# A nanobody against a PemK/MazF family toxin

A tryptophan lies on a strand at the heart of this binding site, offering a broad aromatic face among nonpolar, polar and charged neighbors. It belongs to the target, a type II toxin-antitoxin system PemK/MazF family toxin from Actinomycetota. Every structure and effect described here was computed by structure prediction, and none was measured.

Target sequence: MPHRAEIWWAEVPGDKVRPVLVLTRERFIVRLHSVLVAPVTSRVRGIPTEVELTEQDGLPRACAANLDNLFTLRRERLRERIALLPAVRMDEVCRAYRFAAGC

Starting nanobody: EVQLQESGGGLVQAGGSLRLSCAASGSISNIYADGWYRQAPGKQREVVAVIFKSGNTFYVDSVKGRFTISRDNAKNTVYLQMNSLKPEDTAVYYCNVQLDRSIDEEEWGKGTLVTVSS

Predicted starting complex, target first:
């Protein structure tokens, strides 16, 4: 069962297994067929819509969650949990999302 | 640098079995996930099976109960045992490893053809 703020290896149709950050509000995850996710990528551009992640977050090396490239994914395609981000890191994610959305 | 070599492909009758091997060589420190992918003519490459660093496995529904992925860490080799093969399994099979150098960077093998005749 995935939870908000978790990073998972995900089965993405037409792509390899890749890491994603779960953004869907915790209360709705069990009720929804799909969850909103941000891809986690090693291509870090250093822009405000990225949240850099490191070994302290449970990742193998520097990478970033990309809030410009959100998508939905069926909940069952989340295959293996990698990490859970603490609330302070999720505050950064929310700020990056607000920037990406023009809020 | 990591190099991947697949072997074990070939022509087999429906209902038969094959075992694919993917041997990794070069500078290997950690592998987070090993996977087998396949691409049939005119179709997108799709995941077949993945084995994670934890030992957990995942299979696409069409191969569950027929295919088994395993890893020999001493040999840096991942295997795909394919039983009860169907013509629909005909594809080029690629191995992929995801390394600890980067969470989304990986190495791909060159592929090995599996043909299942009816």

Numbering runs sequentially along each chain, without an antibody numbering scheme. In the starting model, the binder's Y32, F52, Q98 and I103 surrounded that tryptophan, the target's W9. Each trial mutated the working design, the best so far, and was compared with it.

## CDR3 and CDR2 around the tryptophan

Trial 1 changed I to F at position 103, in CDR3, and predicted binding was improved. The isoleucine had packed against the target's W9, P19, P60 and C63. Phenylalanine kept W9, P19 and C63, exchanged P60 for V40, and hydrogen bonded through its backbone to the target's R18. Nearby, the binder's D104 gained a hydrogen bond to the target's R43 backbone, while the binder's R101 and S102 lost theirs. The larger ring probably filled this nonpolar pocket better. F103 entered the working design.

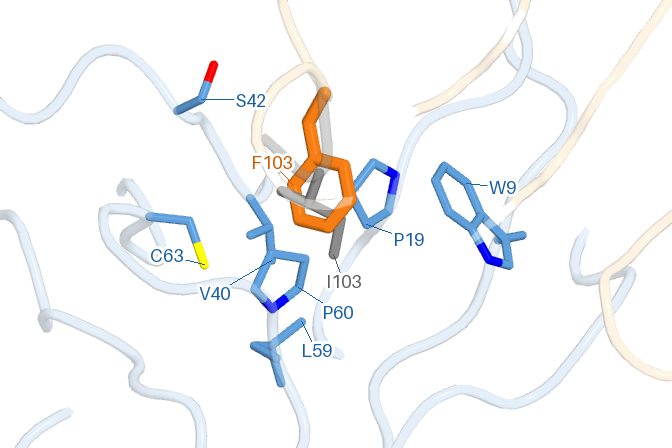
I to F at position 103 near the target's W9, P19, V40 and C63, with the old side chain gray, the new one orange and target residues blue. Only one of the repeated predictions is pictured each time, with dashes for its possible hydrogen bonds; only those that persist from model to model count as bonds in the text.

Trial 2, F to W at position 52 in CDR2, brought a large predicted loss. The phenylalanine had rested against the target's W9 and E80. The variant could not be placed reliably, so its contacts were unknown, but the bulkier indole may not have fitted. F52 stayed.

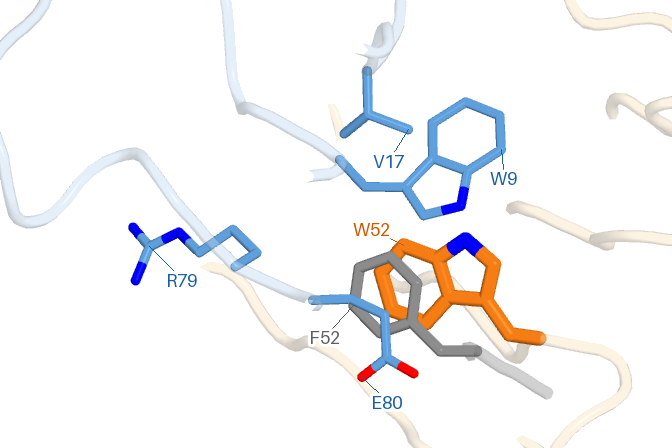
F to W at position 52, with the target's W9, R79 and E80.

Trial 3 changed R to S at position 101, in CDR3, and left predicted binding essentially unchanged. Both side chains only grazed the target's S42, suggesting that arginine's length and charge contributed little here. The mutation was not adopted.

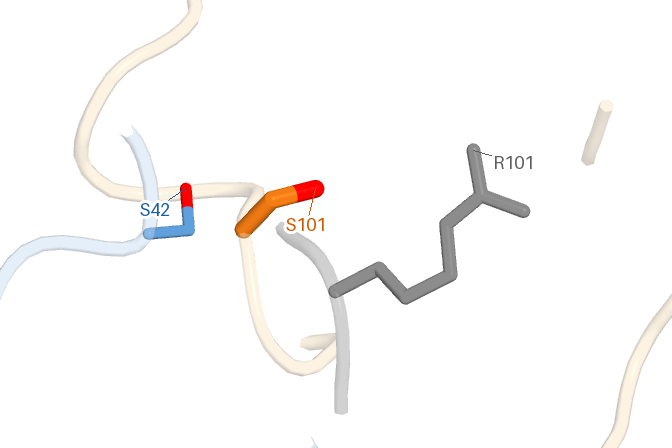
R to S at position 101 near the target's S42, with the old binder overlaid on the new pose.

## The CDR2 face and the CDR3 contacts near T41 and P60

Trial 4 combined V to R at position 50 with F to H at position 58, and predicted binding was greatly reduced. In CDR2, V50 had touched the target's V17, while F58 lay against the target's E11 and R79. No dependable pose emerged. Burying a charge beside V17 could be costly, as could a smaller, more polar ring at 58, but the two effects could not be separated. Both mutations were dropped.

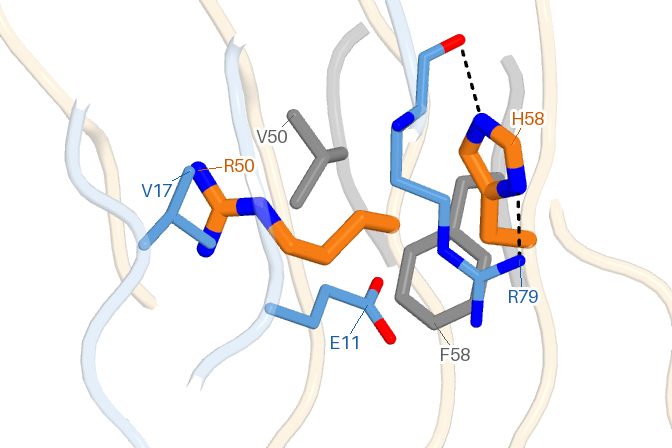
V to R at position 50 and F to H at position 58, with the target's E11, V17 and R79.

In trial 5, F to S at position 52 gave a large predicted loss and was discarded. The model was too uncertain to show contacts, but serine has no ring to lay against the target's W9 and E80. Together with the tryptophan result, this suggested a space closely matched to phenylalanine.

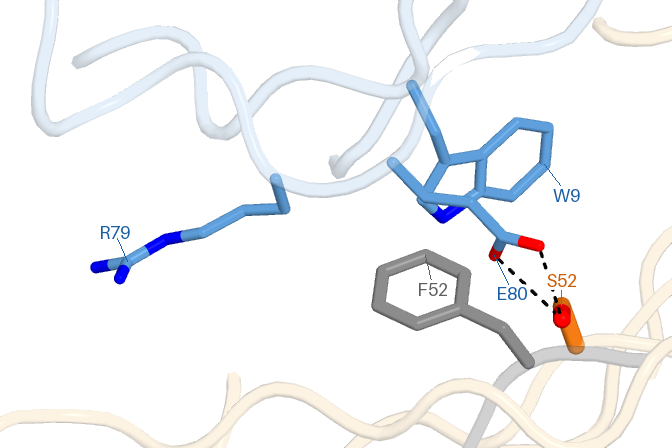
F to S at position 52, with the target's W9, R79 and E80.

Trial 6 paired S to P at position 54 with D to G at position 100, and predicted binding fell sharply. S54, in CDR2, had hydrogen bonded to the target's E80, and D100, in CDR3, had packed against the target's P60. Proline lacks the hydroxyl and glycine lacks a side chain, so either could have contributed. The variant had no trustworthy pose and was set aside.

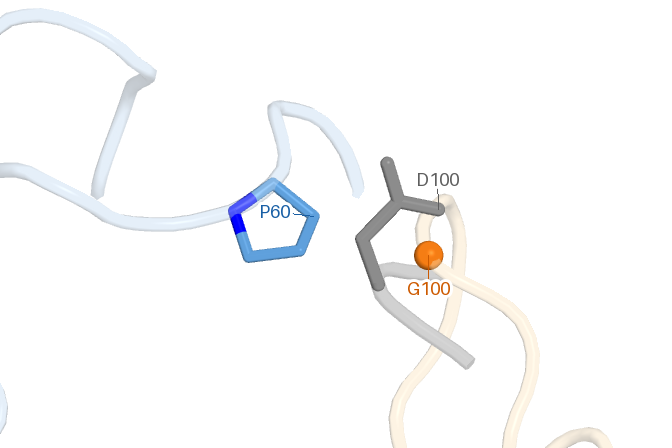
D to G at position 100, with the target's P60.

Trial 7, D to H at position 104 in CDR3, produced a large predicted loss. The aspartate had packed against the target's T41 and R43 and formed hydrogen bonds with T41, S42 and the backbone of R43. The variant's placement was unresolved. A compact carboxylate suits such a cluster of hydrogen bond donors, and a bulkier, mostly neutral ring probably could not replace it. D104 was retained.

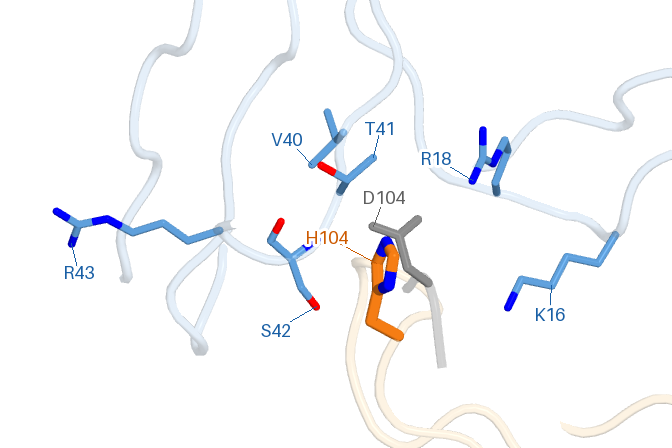
D to H at position 104, with the target's T41, S42 and R43.

Trial 8 made N to H at position 56 and F to H at position 58, and predicted binding was much reduced. The binder's N56 had touched and hydrogen bonded to the target's E80, while F58 covered E11 and R79. No reliable complex was predicted, and neither mutation was kept. Histidine at 58 had now appeared in two losing pairs, which made it suspect without isolating it.

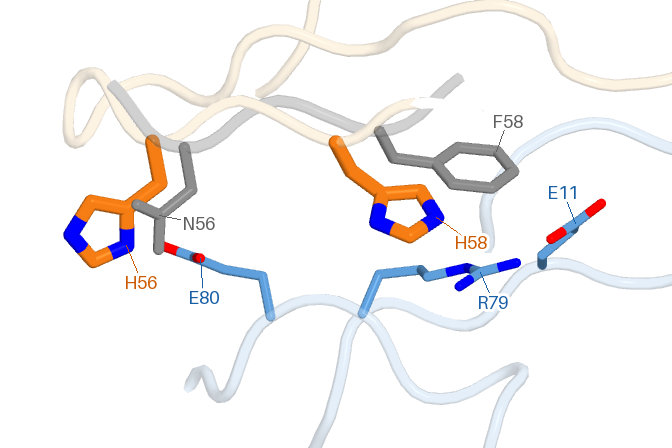
N to H at position 56 and F to H at position 58, with the target's E11, R79 and E80.

For trial 9, S to T at position 102 and D to E at position 104 gave a large predicted loss, with no credible pose. The binder's S102 had only brushed the target's K16 and S42, whereas D104 was closely engaged with T41 through R43. Glutamate keeps the charge but reaches farther, so it may have overshot those partners, although the threonine could also have mattered. The pair was rejected.

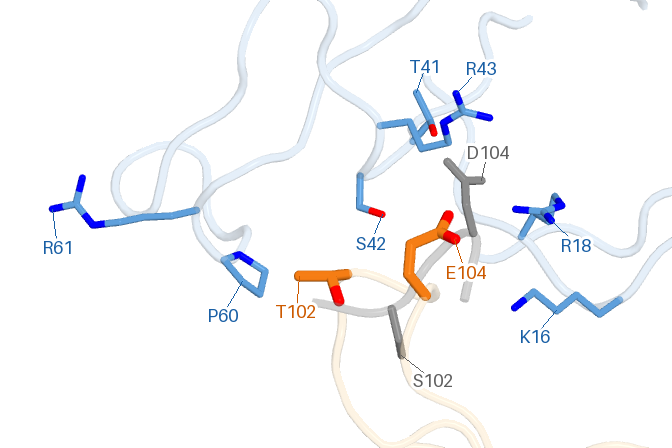
S to T at position 102 and D to E at position 104, with the target's K16, T41, S42 and R43.

Trial 10 changed S to P at position 54 alone, and predicted binding was again greatly reduced. The variant could not be positioned with confidence. Proline removes the hydroxyl that bonded to the target's E80 and restricts the backbone, and either might explain the result. This mutation was therefore enough for a loss like that of trial 6, leaving glycine's effect at 100 unknown. S54 remained.

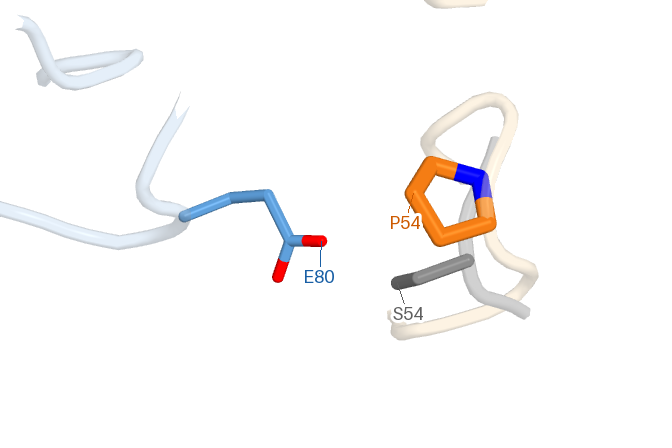
S to P at position 54 near the target's E80, with the variant overlaid on the earlier design's pose.

## CDR3 along the K16 loop and R61, and the neighboring CDRs

Trial 11 changed E to D at both positions 105 and 106, in CDR3, for a predicted gain. Position 105 kept its backbone hydrogen bond to the target's K16. E106 had lacked a steady partner, but D106 formed a salt bridge with the target's R18, despite lying near the like charge of the target's D15. The binder lost V50's contact with V17 and hydrogen bonds from F103 to R18 and from D104 to R43. The salt bridge plausibly outweighed these costs, though neither mutation was tested alone. Both were carried forward.

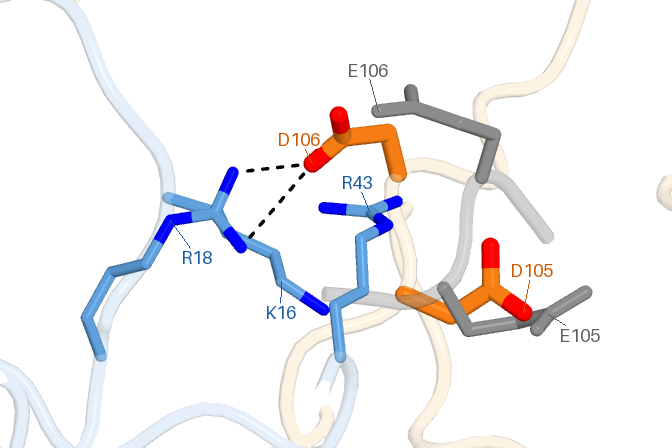
E to D at positions 105 and 106, with the target's K16, R18 and R43.

Trial 12 joined Q to K at position 98 with S to G at position 102, both in CDR3, and predicted binding was reduced. Q98 had packed against the target's W9. Lysine kept that contact, touched V17 and hydrogen bonded to its backbone. Glycine gave up serine's hydrogen bond to the target's S42. Among other shifts, the binder's A33 left W9, and its N96 and D105 left K16, while D104 gained a backbone bond to K16. The lost serine bond or a floppier loop may have offset the new contacts. The working design stayed as it was.

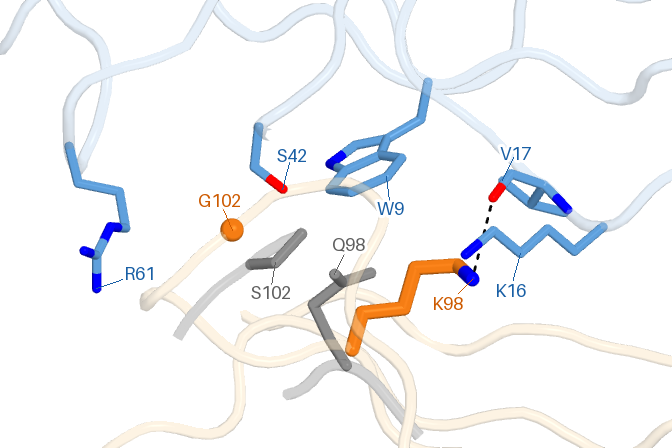
Q to K at position 98 and S to G at position 102, with the target's W9, V17 and S42.

Trial 13, N to Q at position 56 with D to E at position 106, ended in a large predicted loss and an uncertain pose. The binder's N56 had hydrogen bonded to the target's E80, and D106 had paired with the target's R18. Each mutation adds one methylene, which could displace a polar group from its partner, but the share of each was unknown. Neither was adopted.

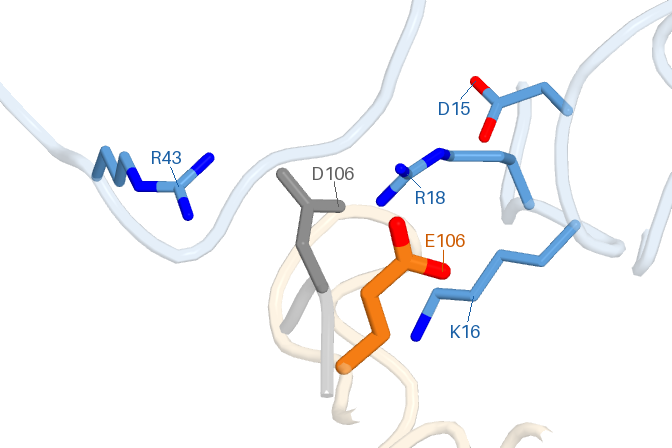
D to E at position 106 near the target's D15, K16 and R18, with the variant overlaid on the earlier design's pose.

In trial 14, D to R at position 100 and R to S at position 101 reduced predicted binding. D100 had made a backbone hydrogen bond to the target's R61, whereas R100 found no steady partner. Position 101 went from grazing R61 to grazing P60. The binder's D106 touched K16 but lost its salt bridge to R18, and D105 lost its bond to K16. Since serine at 101 had been neutral earlier, a positive charge at 100 near the target's R61 was the likelier cause. The pair was dropped.

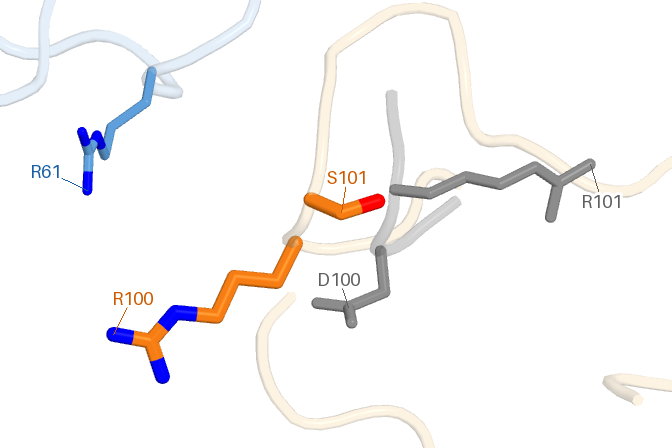
D to R at position 100 and R to S at position 101, with the target's R61.

Trial 15 combined Q to K at position 98 with R to S at position 101, and predicted binding was improved. K98 again added packing and a hydrogen bond at the target's V17 while staying against W9. Where arginine had only skimmed the target's R61, S101 bonded to it through its backbone. The binder's F58 reached V17 and D104 engaged K16 and P19, although A33, V47 and N96 lost contacts. Lysine's long aliphatic stem and terminal amine seemed to suit W9 and the V17 backbone. Yet each mutation had also appeared in a losing pair, so the gain could be credited only to the combination. Both joined the working design.

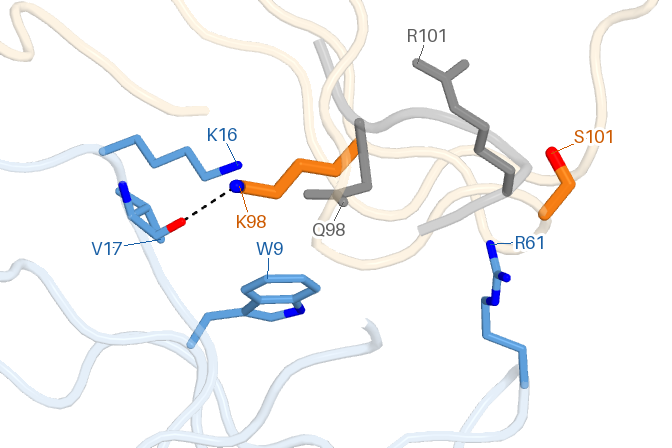
Q to K at position 98 and R to S at position 101, with the target's W9, V17 and R61.

Trial 16 changed Y to F at position 32, in CDR1, and F to H at position 103, with a large predicted loss. F32 kept the tyrosine's packing against the target's W9 and P60. F103 had by now nestled among the target's W9, P19, V40, L59, P60, R61, C63 and I82, but H103 lay outside that pocket, against K16 and R18. The binder's D104 also lost contacts with K16, P19 and T41. A polar ring poorly suited to the pocket was the likelier cause, though it was not isolated. Neither mutation was kept.

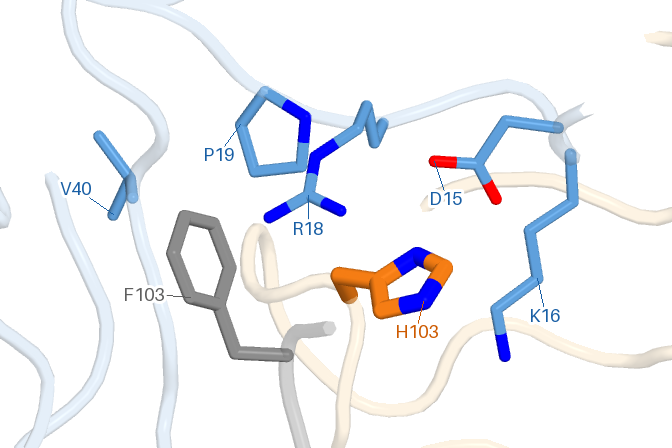
F to H at position 103 near the target's K16, R18, P19 and V40, with the old binder overlaid on the new pose.

## The interface as a whole

The best design overall came from trial 15 and carried K98, S101, F103, D105 and D106. Its predicted binding was greatly improved over the start, and its interface was modelled with confidence. In this model, the binder's D106 formed its salt bridge with the target's K16 instead of R18.

Final nanobody: EVQLQESGGGLVQAGGSLRLSCAASGSISNIYADGWYRQAPGKQREVVAVIFKSGNTFYVDSVKGRFTISRDNAKNTVYLQMNSLKPEDTAVYYCNVKLDSSFDDDEWGKGTLVTVSS

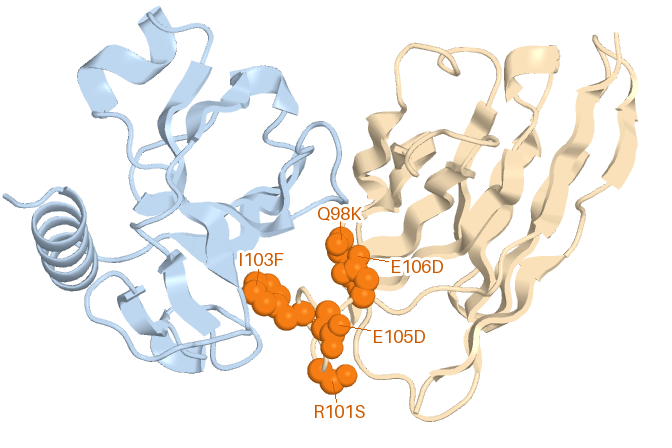
The final complex, with the target pale blue, the binder pale orange and the side chains that differ from the start as orange spheres.

The predictions favored nonpolar packing around the target's W9, with phenylalanine at binder position 103 in the pocket by P19, V40 and C63, phenylalanine at 52 and an aromatic ring at 32. Around that core they favored short polar side chains: S54 and N56 for the target's E80, D104 for T41 and S42, and D106, together with D105, for the basic K16 and R18. K98 against W9 and V17 was favored when paired with S101. The binder's F58 lay across E11, V17 and R79, and its framework residues Y37 and W108, never mutated, flanked the target's K16.

The predictions argued against tryptophan or serine at 52, proline at 54 and histidine at 104. Less certainly, because the evidence came from paired mutations, they disfavored histidine at 56, 58 or 103, arginine at 50 or 100, glycine at 102, and longer side chains at 56, 104 or 106.